Side-chain swaps in a minibinder against a DUF4154 domain-containing protein from Caulobacteraceae

Target: MLAGFSPVQAGDGAREIQVATRTLSFLDGGPTGKVVFAIVFDPSKPASVAEKDQVMAALGSGMAASGVTVVGKPVDISALSSAGDAGALYLTRGVNYAAAGAYAKSKKMLSISSDMACVQSGACVMSVAATPKVEIVVNSATAAAIGARFKAAFKMMIREI

Starting binder: MTIEEMEKLIKEMVKRDPKKAKEARKALKVFKELFVEDEDEEDMDAFFDEVEKELEEIEKKAQ

Nothing was tested at the bench: all structures and all effects on binding are computer predictions.

1. The first variant carried M13W+E23Q+L34M. In the starting binder, M13 (helix 1) lay against target A153 and M156. On helix 2, E23 touched target K151 and hydrogen-bonded to the A153 backbone, while L34 met target V19, R22 and V134. The modelled interaction weakened. The variant could not be placed reliably, leaving the responsible swap unknown.

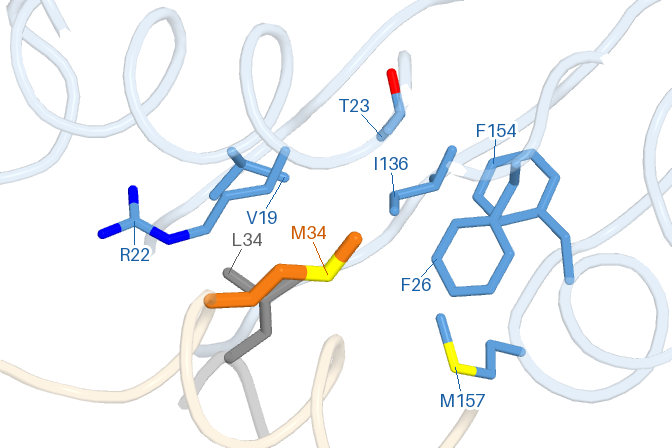
L34M among target V19, R22, F26 and I136, with the old side chain gray, the new one orange and target residues blue. The close-ups each come from a single predicted structure, whose polar contacts are dashed; the text follows the consensus of the predictions, so the two can differ.

2. M1D+M6I+E23Q was also made from the start, where M1 and M6 (helix 1) touched target M156, M6 also reached M157, and E23 bonded to A153. The modelled interaction was essentially unchanged, and the swaps were dropped. The binder shifted: D1 lost touch, I6 kept only M157, and Q23 met M156. Contacts gained by binder A27 and V30 may have offset those lost along helix 1.

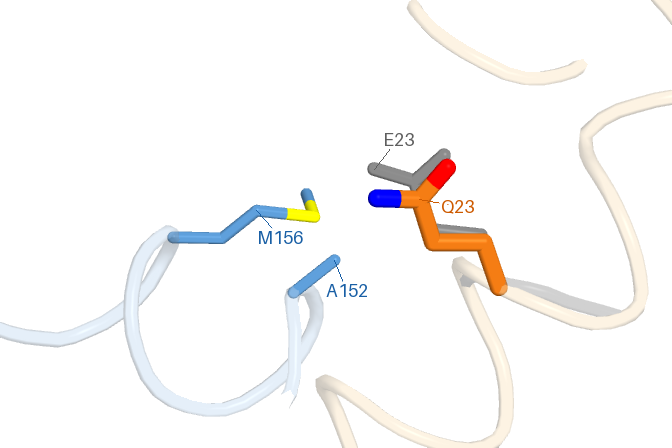
E23Q near target A152 and M156, with the old binder overlaid on the new pose.

3. M1F+E33Q+L34K altered the N-terminal contact with target M156, the E33 salt bridge to target R22 and the neighbouring L34 contact. A weaker modelled interaction resulted, with no dependable pose. Removing an acid and adding a lysine near an arginine could be unfavorable, although neither change was isolated.

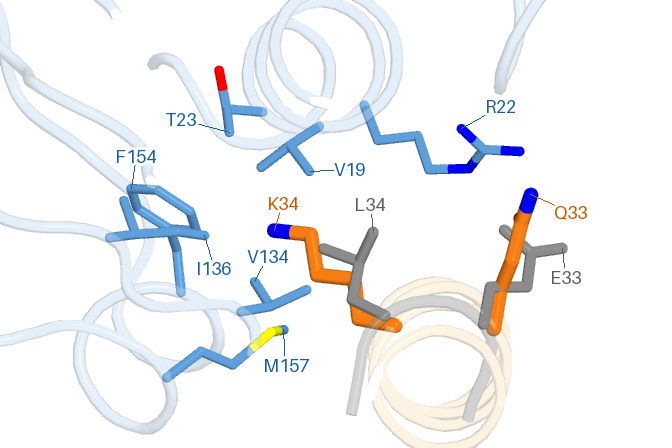
L34K and E33Q, overlaid on the earlier pose near target V19, R22 and V134.

4. In K26E+E39F+E50N, only K26 (helix 2) had a steady contact, lying against target S25 and F26; E39 (loop) and E50 (helix 3) had none. The modelled interaction strengthened, making this the running best. E26 only grazed target A153, and F39 and N50 formed nothing lasting. The binder resettled, with A27 reaching target M156 and V30 reaching A153, while helix 1 lost some contact with M156. The new seating may explain the gain, but no single swap can be credited.

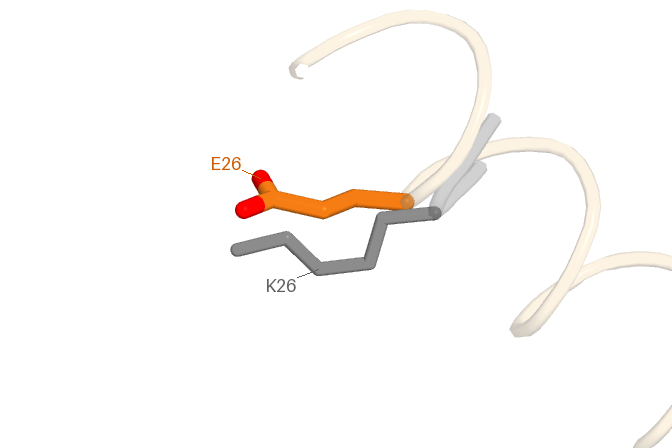
K26E, with the old binder overlaid on the new pose and no target residue close enough to draw.

5. L9M+E23L changed L9 (helix 1), which touched target M156, and E23, which had no steady partner in the shifted pose. The modelled interaction grew stronger, and both swaps joined the running best. M9 retained M156, while L23 settled against target A152, A153 and M156. Binder A27 also gained target M157, and L34 gained R22 and T23. Leucine plausibly suits this alanine and methionine surface better than a charged glutamate, though M9 may have contributed.

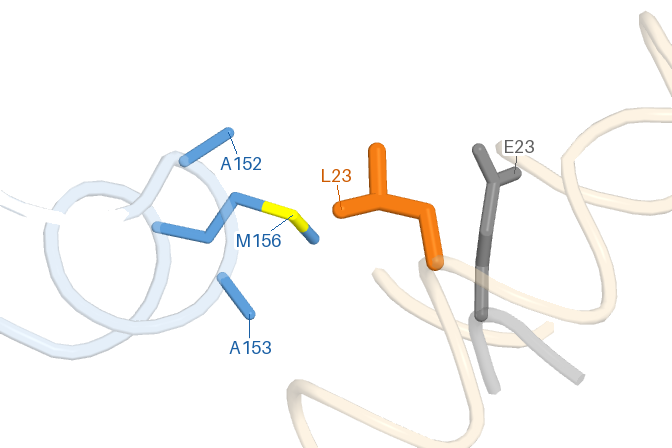
E23L beside target A152, A153 and M156.

6. L23D+E33S replaced that leucine along with E33, which now touched target F26 and hydrogen-bonded to R22 through its backbone. This weakened the modelled interaction. S33 preserved both contacts, but D23 no longer engaged the target, and binder A27 lost M156 and M157. The likelier cause was the short, charged aspartate, which is poorly suited to covering a nonpolar patch.

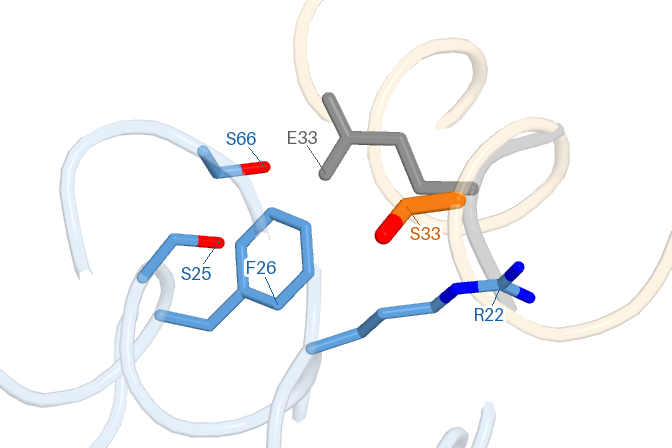
E33S near target R22, S25, F26 and S66.

7. M13Y+V30D involved M13, resting on target M156, and V30 (helix 2), surrounded by target F26, A153, F154 and M157. The modelled interaction became much weaker, and no reliable pose emerged. Burying a carboxylate among nonpolar groups would be costly because it must shed water, though the bulkier Y13 may also have interfered.

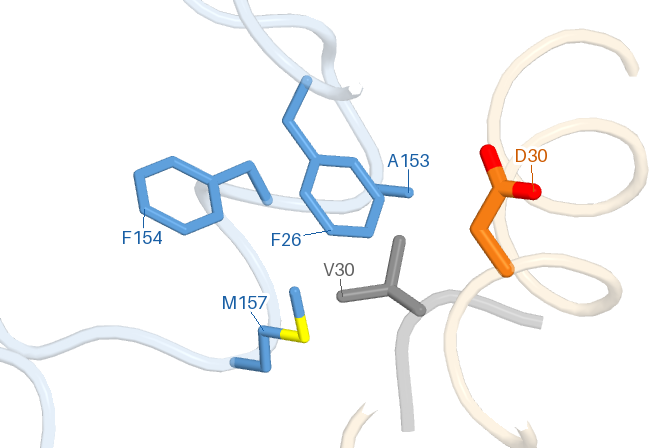
V30D among target F26, A153, F154 and M157.

8. The next variant was A27Y+D38T+F39E. A27 (helix 2) sat against target M156 and M157. D38, at the end of that helix, paired with target R15, touched K133 and hydrogen-bonded to the V134 backbone; F39 only brushed K133. A large weakening of the modelled interaction followed. Y27 met A153 and M156 but not M157, T38 bonded to target Q18 instead, and E39 grazed R15. Binder E41 gained a salt bridge to R22, but M13 and L23 lost nonpolar contacts. Crowding by tyrosine and loss of the aspartate anchor were both plausible causes.

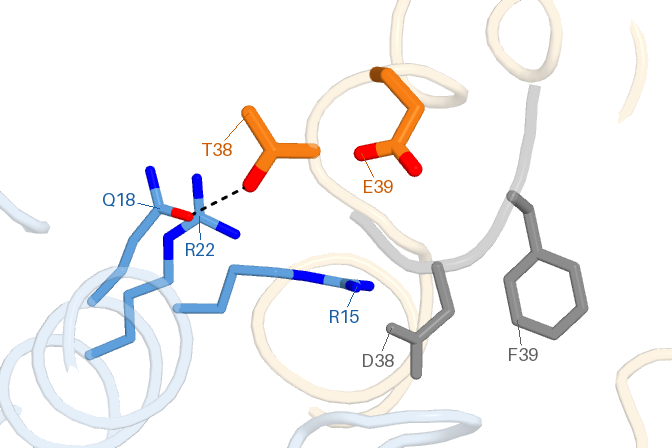
D38T and F39E near target R15, Q18 and R22, with the old binder overlaid on the new pose.

9. A27M+V30L+E33W enlarged helix 2 residues that faced target M156 and M157 (A27), the F26 and F154 cluster (V30), and R22 and F26 (E33). The modelled interaction was far weaker. M27 added target A153 and W33 added A65, but L30 lost F154, L23 lost A152 and M156, and L34 lost R22. The extra bulk probably kept the helix from seating closely.

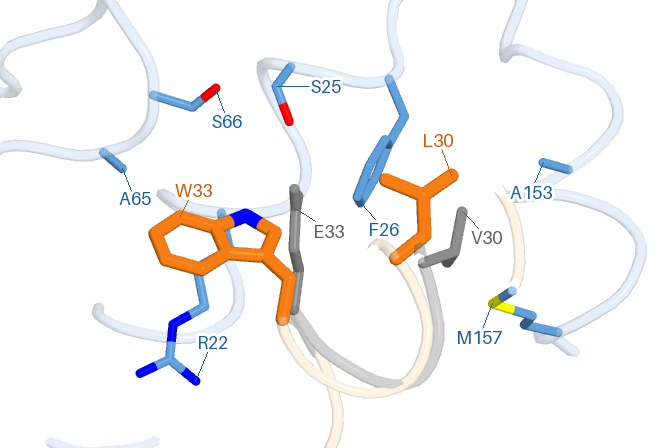
E33W and V30L near target R22, F26, A65, A153 and M157.

10. F35I+D38E addressed F35 (helix 2), which covered target V134, I136 and M157, and D38, which held R15 and the K133–V134 loop. Despite the similar chemistry, the modelled interaction weakened sharply. I35 only skimmed V134, and E38 kept the R15 salt bridge but lost the loop and its backbone hydrogen bond. Binder L34 and E37 also lost R22. Isoleucine may lack the ring's reach, and glutamate may be too long for the backbone bond.

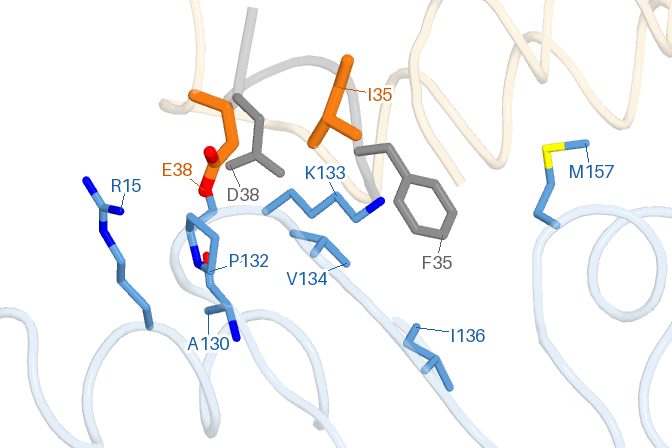
D38E and F35I near target R15, K133, V134, I136 and M157.

11. L34Q alone replaced a leucine enclosed by target R22, T23, F26, I136 and F154. The modelled interaction lost much of its strength, and the binder's placement became uncertain. Glutamine is close to leucine in size, so its polar amide was probably the liability in this largely nonpolar pocket.

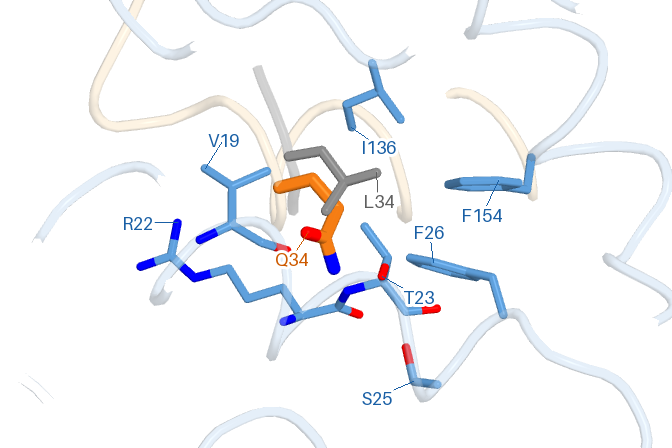
L34Q, overlaid on the earlier pose among target R22, T23, F26, I136 and F154.

12. M6I, now on its own, changed a helix 1 residue touching target M157. The modelled interaction became much stronger, and the variant became the running best. I6 touched the same methionine, so the contacts did not explain the gain. A less flexible, branched side chain may have steadied the packing. The same swap had brought no net gain in variant 2, with different companions and a different background.

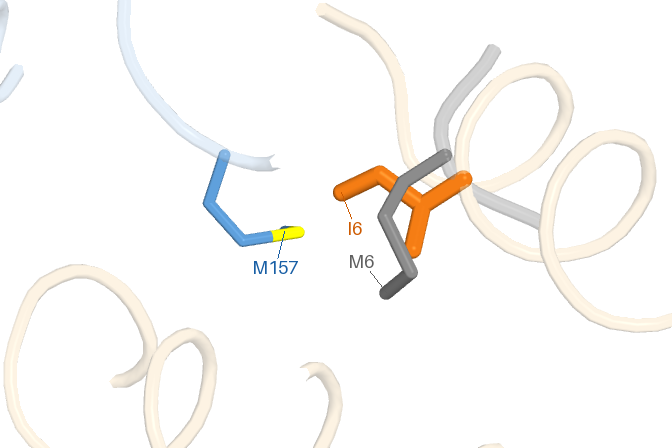
M6I beside target M157.

13. K15A+V36K changed positions on helices 1 and 2 that had no steady target contact. The modelled interaction came out weaker. A15 remained uninvolved, whereas K36 placed a positive charge near target R22. Binder L34 lost R22 and T23, and A27 exchanged M157 for A153. Repulsion between lysine and arginine was a likely contributor.

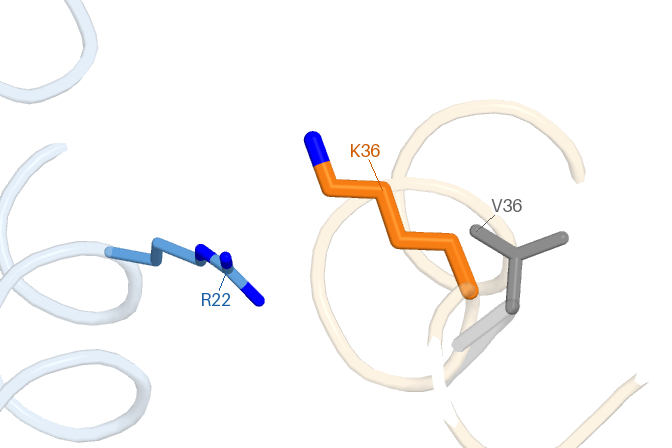
V36K near target R22.

14. V51L lengthened a helix 3 residue that had no lasting contact with the target. The modelled interaction was greatly weakened. L51 likewise stayed off the target, while binder F35 lost target I136 and M1 gained M157. These changes hardly accounted for so large an effect; leucine may have disturbed the packing of the binder's own helices.

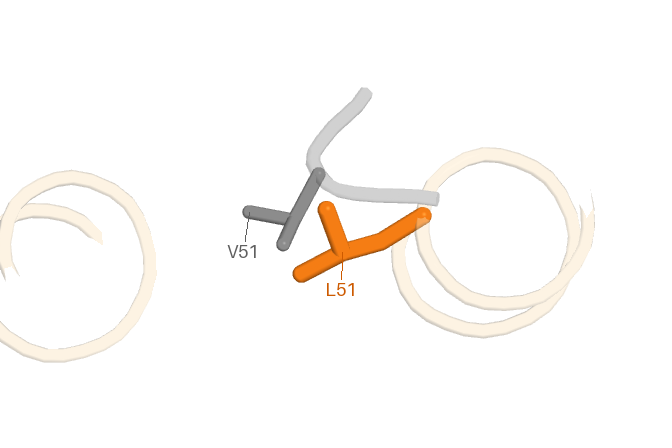
V51L, with no target residue close enough to draw.

15. L23D+F39H replaced the leucine on target A152, A153 and M156 and the phenylalanine grazing K133. The result was a much weaker modelled interaction. Neither new residue held a contact, binder A27 lost M157, and L34 lost R22 and T23. The resemblance to variant 6 pointed to aspartate at position 23, although it was never tested alone.

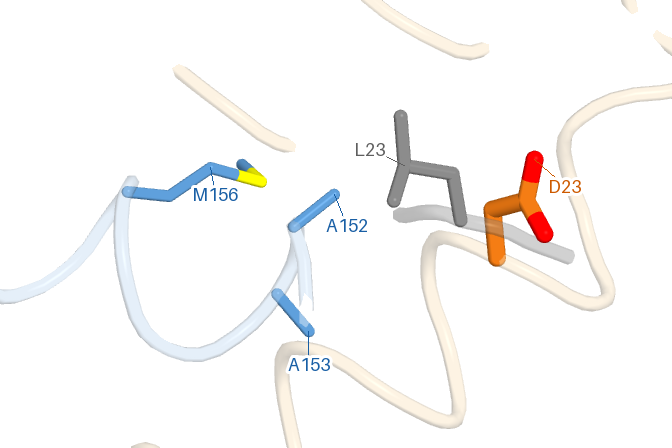
L23D near target A152, A153 and M156.

16. M13K altered the helix 1 methionine resting on target M156. The modelled interaction weakened substantially. K13 still touched M156, but binder I6 lost M157. Lysine's carbon chain can mimic some methionine packing, but its charged tip may have unsettled helix 1 against this nonpolar surface.

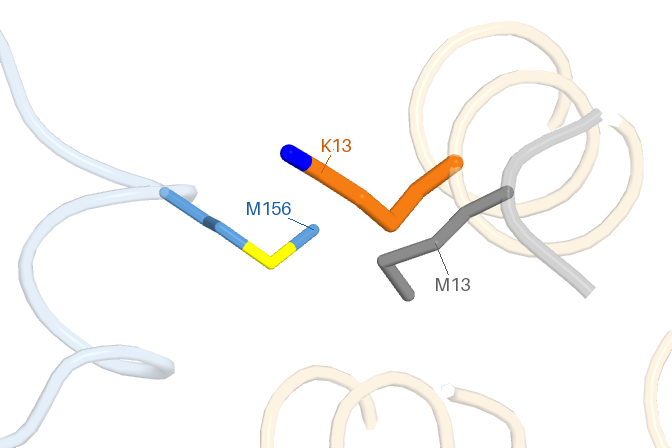
M13K beside target M156.

The overall best was variant 12, carrying M6I+L9M+E23L+K26E+E39F+E50N relative to the start. Its modelled interaction was far stronger than the starting binder's, and its interface was predicted with confidence.

Final binder: MTIEEIEKMIKEMVKRDPKKAKLAREALKVFKELFVEDFDEEDMDAFFDNVEKELEEIEKKAQ

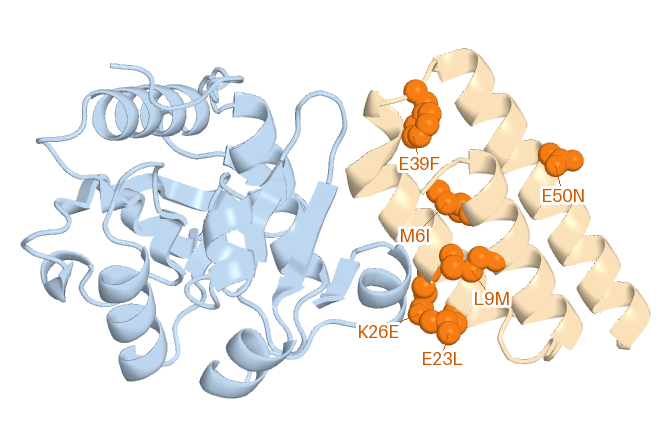
The whole final complex, with the target pale blue, the binder pale orange and side chains that differ from the start as orange spheres.

The predictions favor a closely fitted nonpolar face on binder helix 2: leucine at 23 over target A152, A153 and M156, compact A27 and V30 beside target M157, leucine at 34 against target F26, I136 and F154, and phenylalanine at 35 across target V134, I136 and M157. Binder F31 and helix 1 residues I6, M9 and M13 complete the cover of target M156 and M157. At the polar edge, the predictions favor acids, with binder E37 pairing with target R15 and R22, E33 hydrogen-bonding to target S66, and D38 bonding to the target V134 backbone.

They disfavor charged or polar residues at binder positions 13, 23, 30 and 34, added bulk around 27 and 30, a smaller side chain at 35, replacement of D38, and positive charge near target R22. Most of these preferences rest on combined swaps; only M6I, M13K, L34Q and V51L were isolated. The last of these suggests also preserving valine at 51, even though it lies off the interface.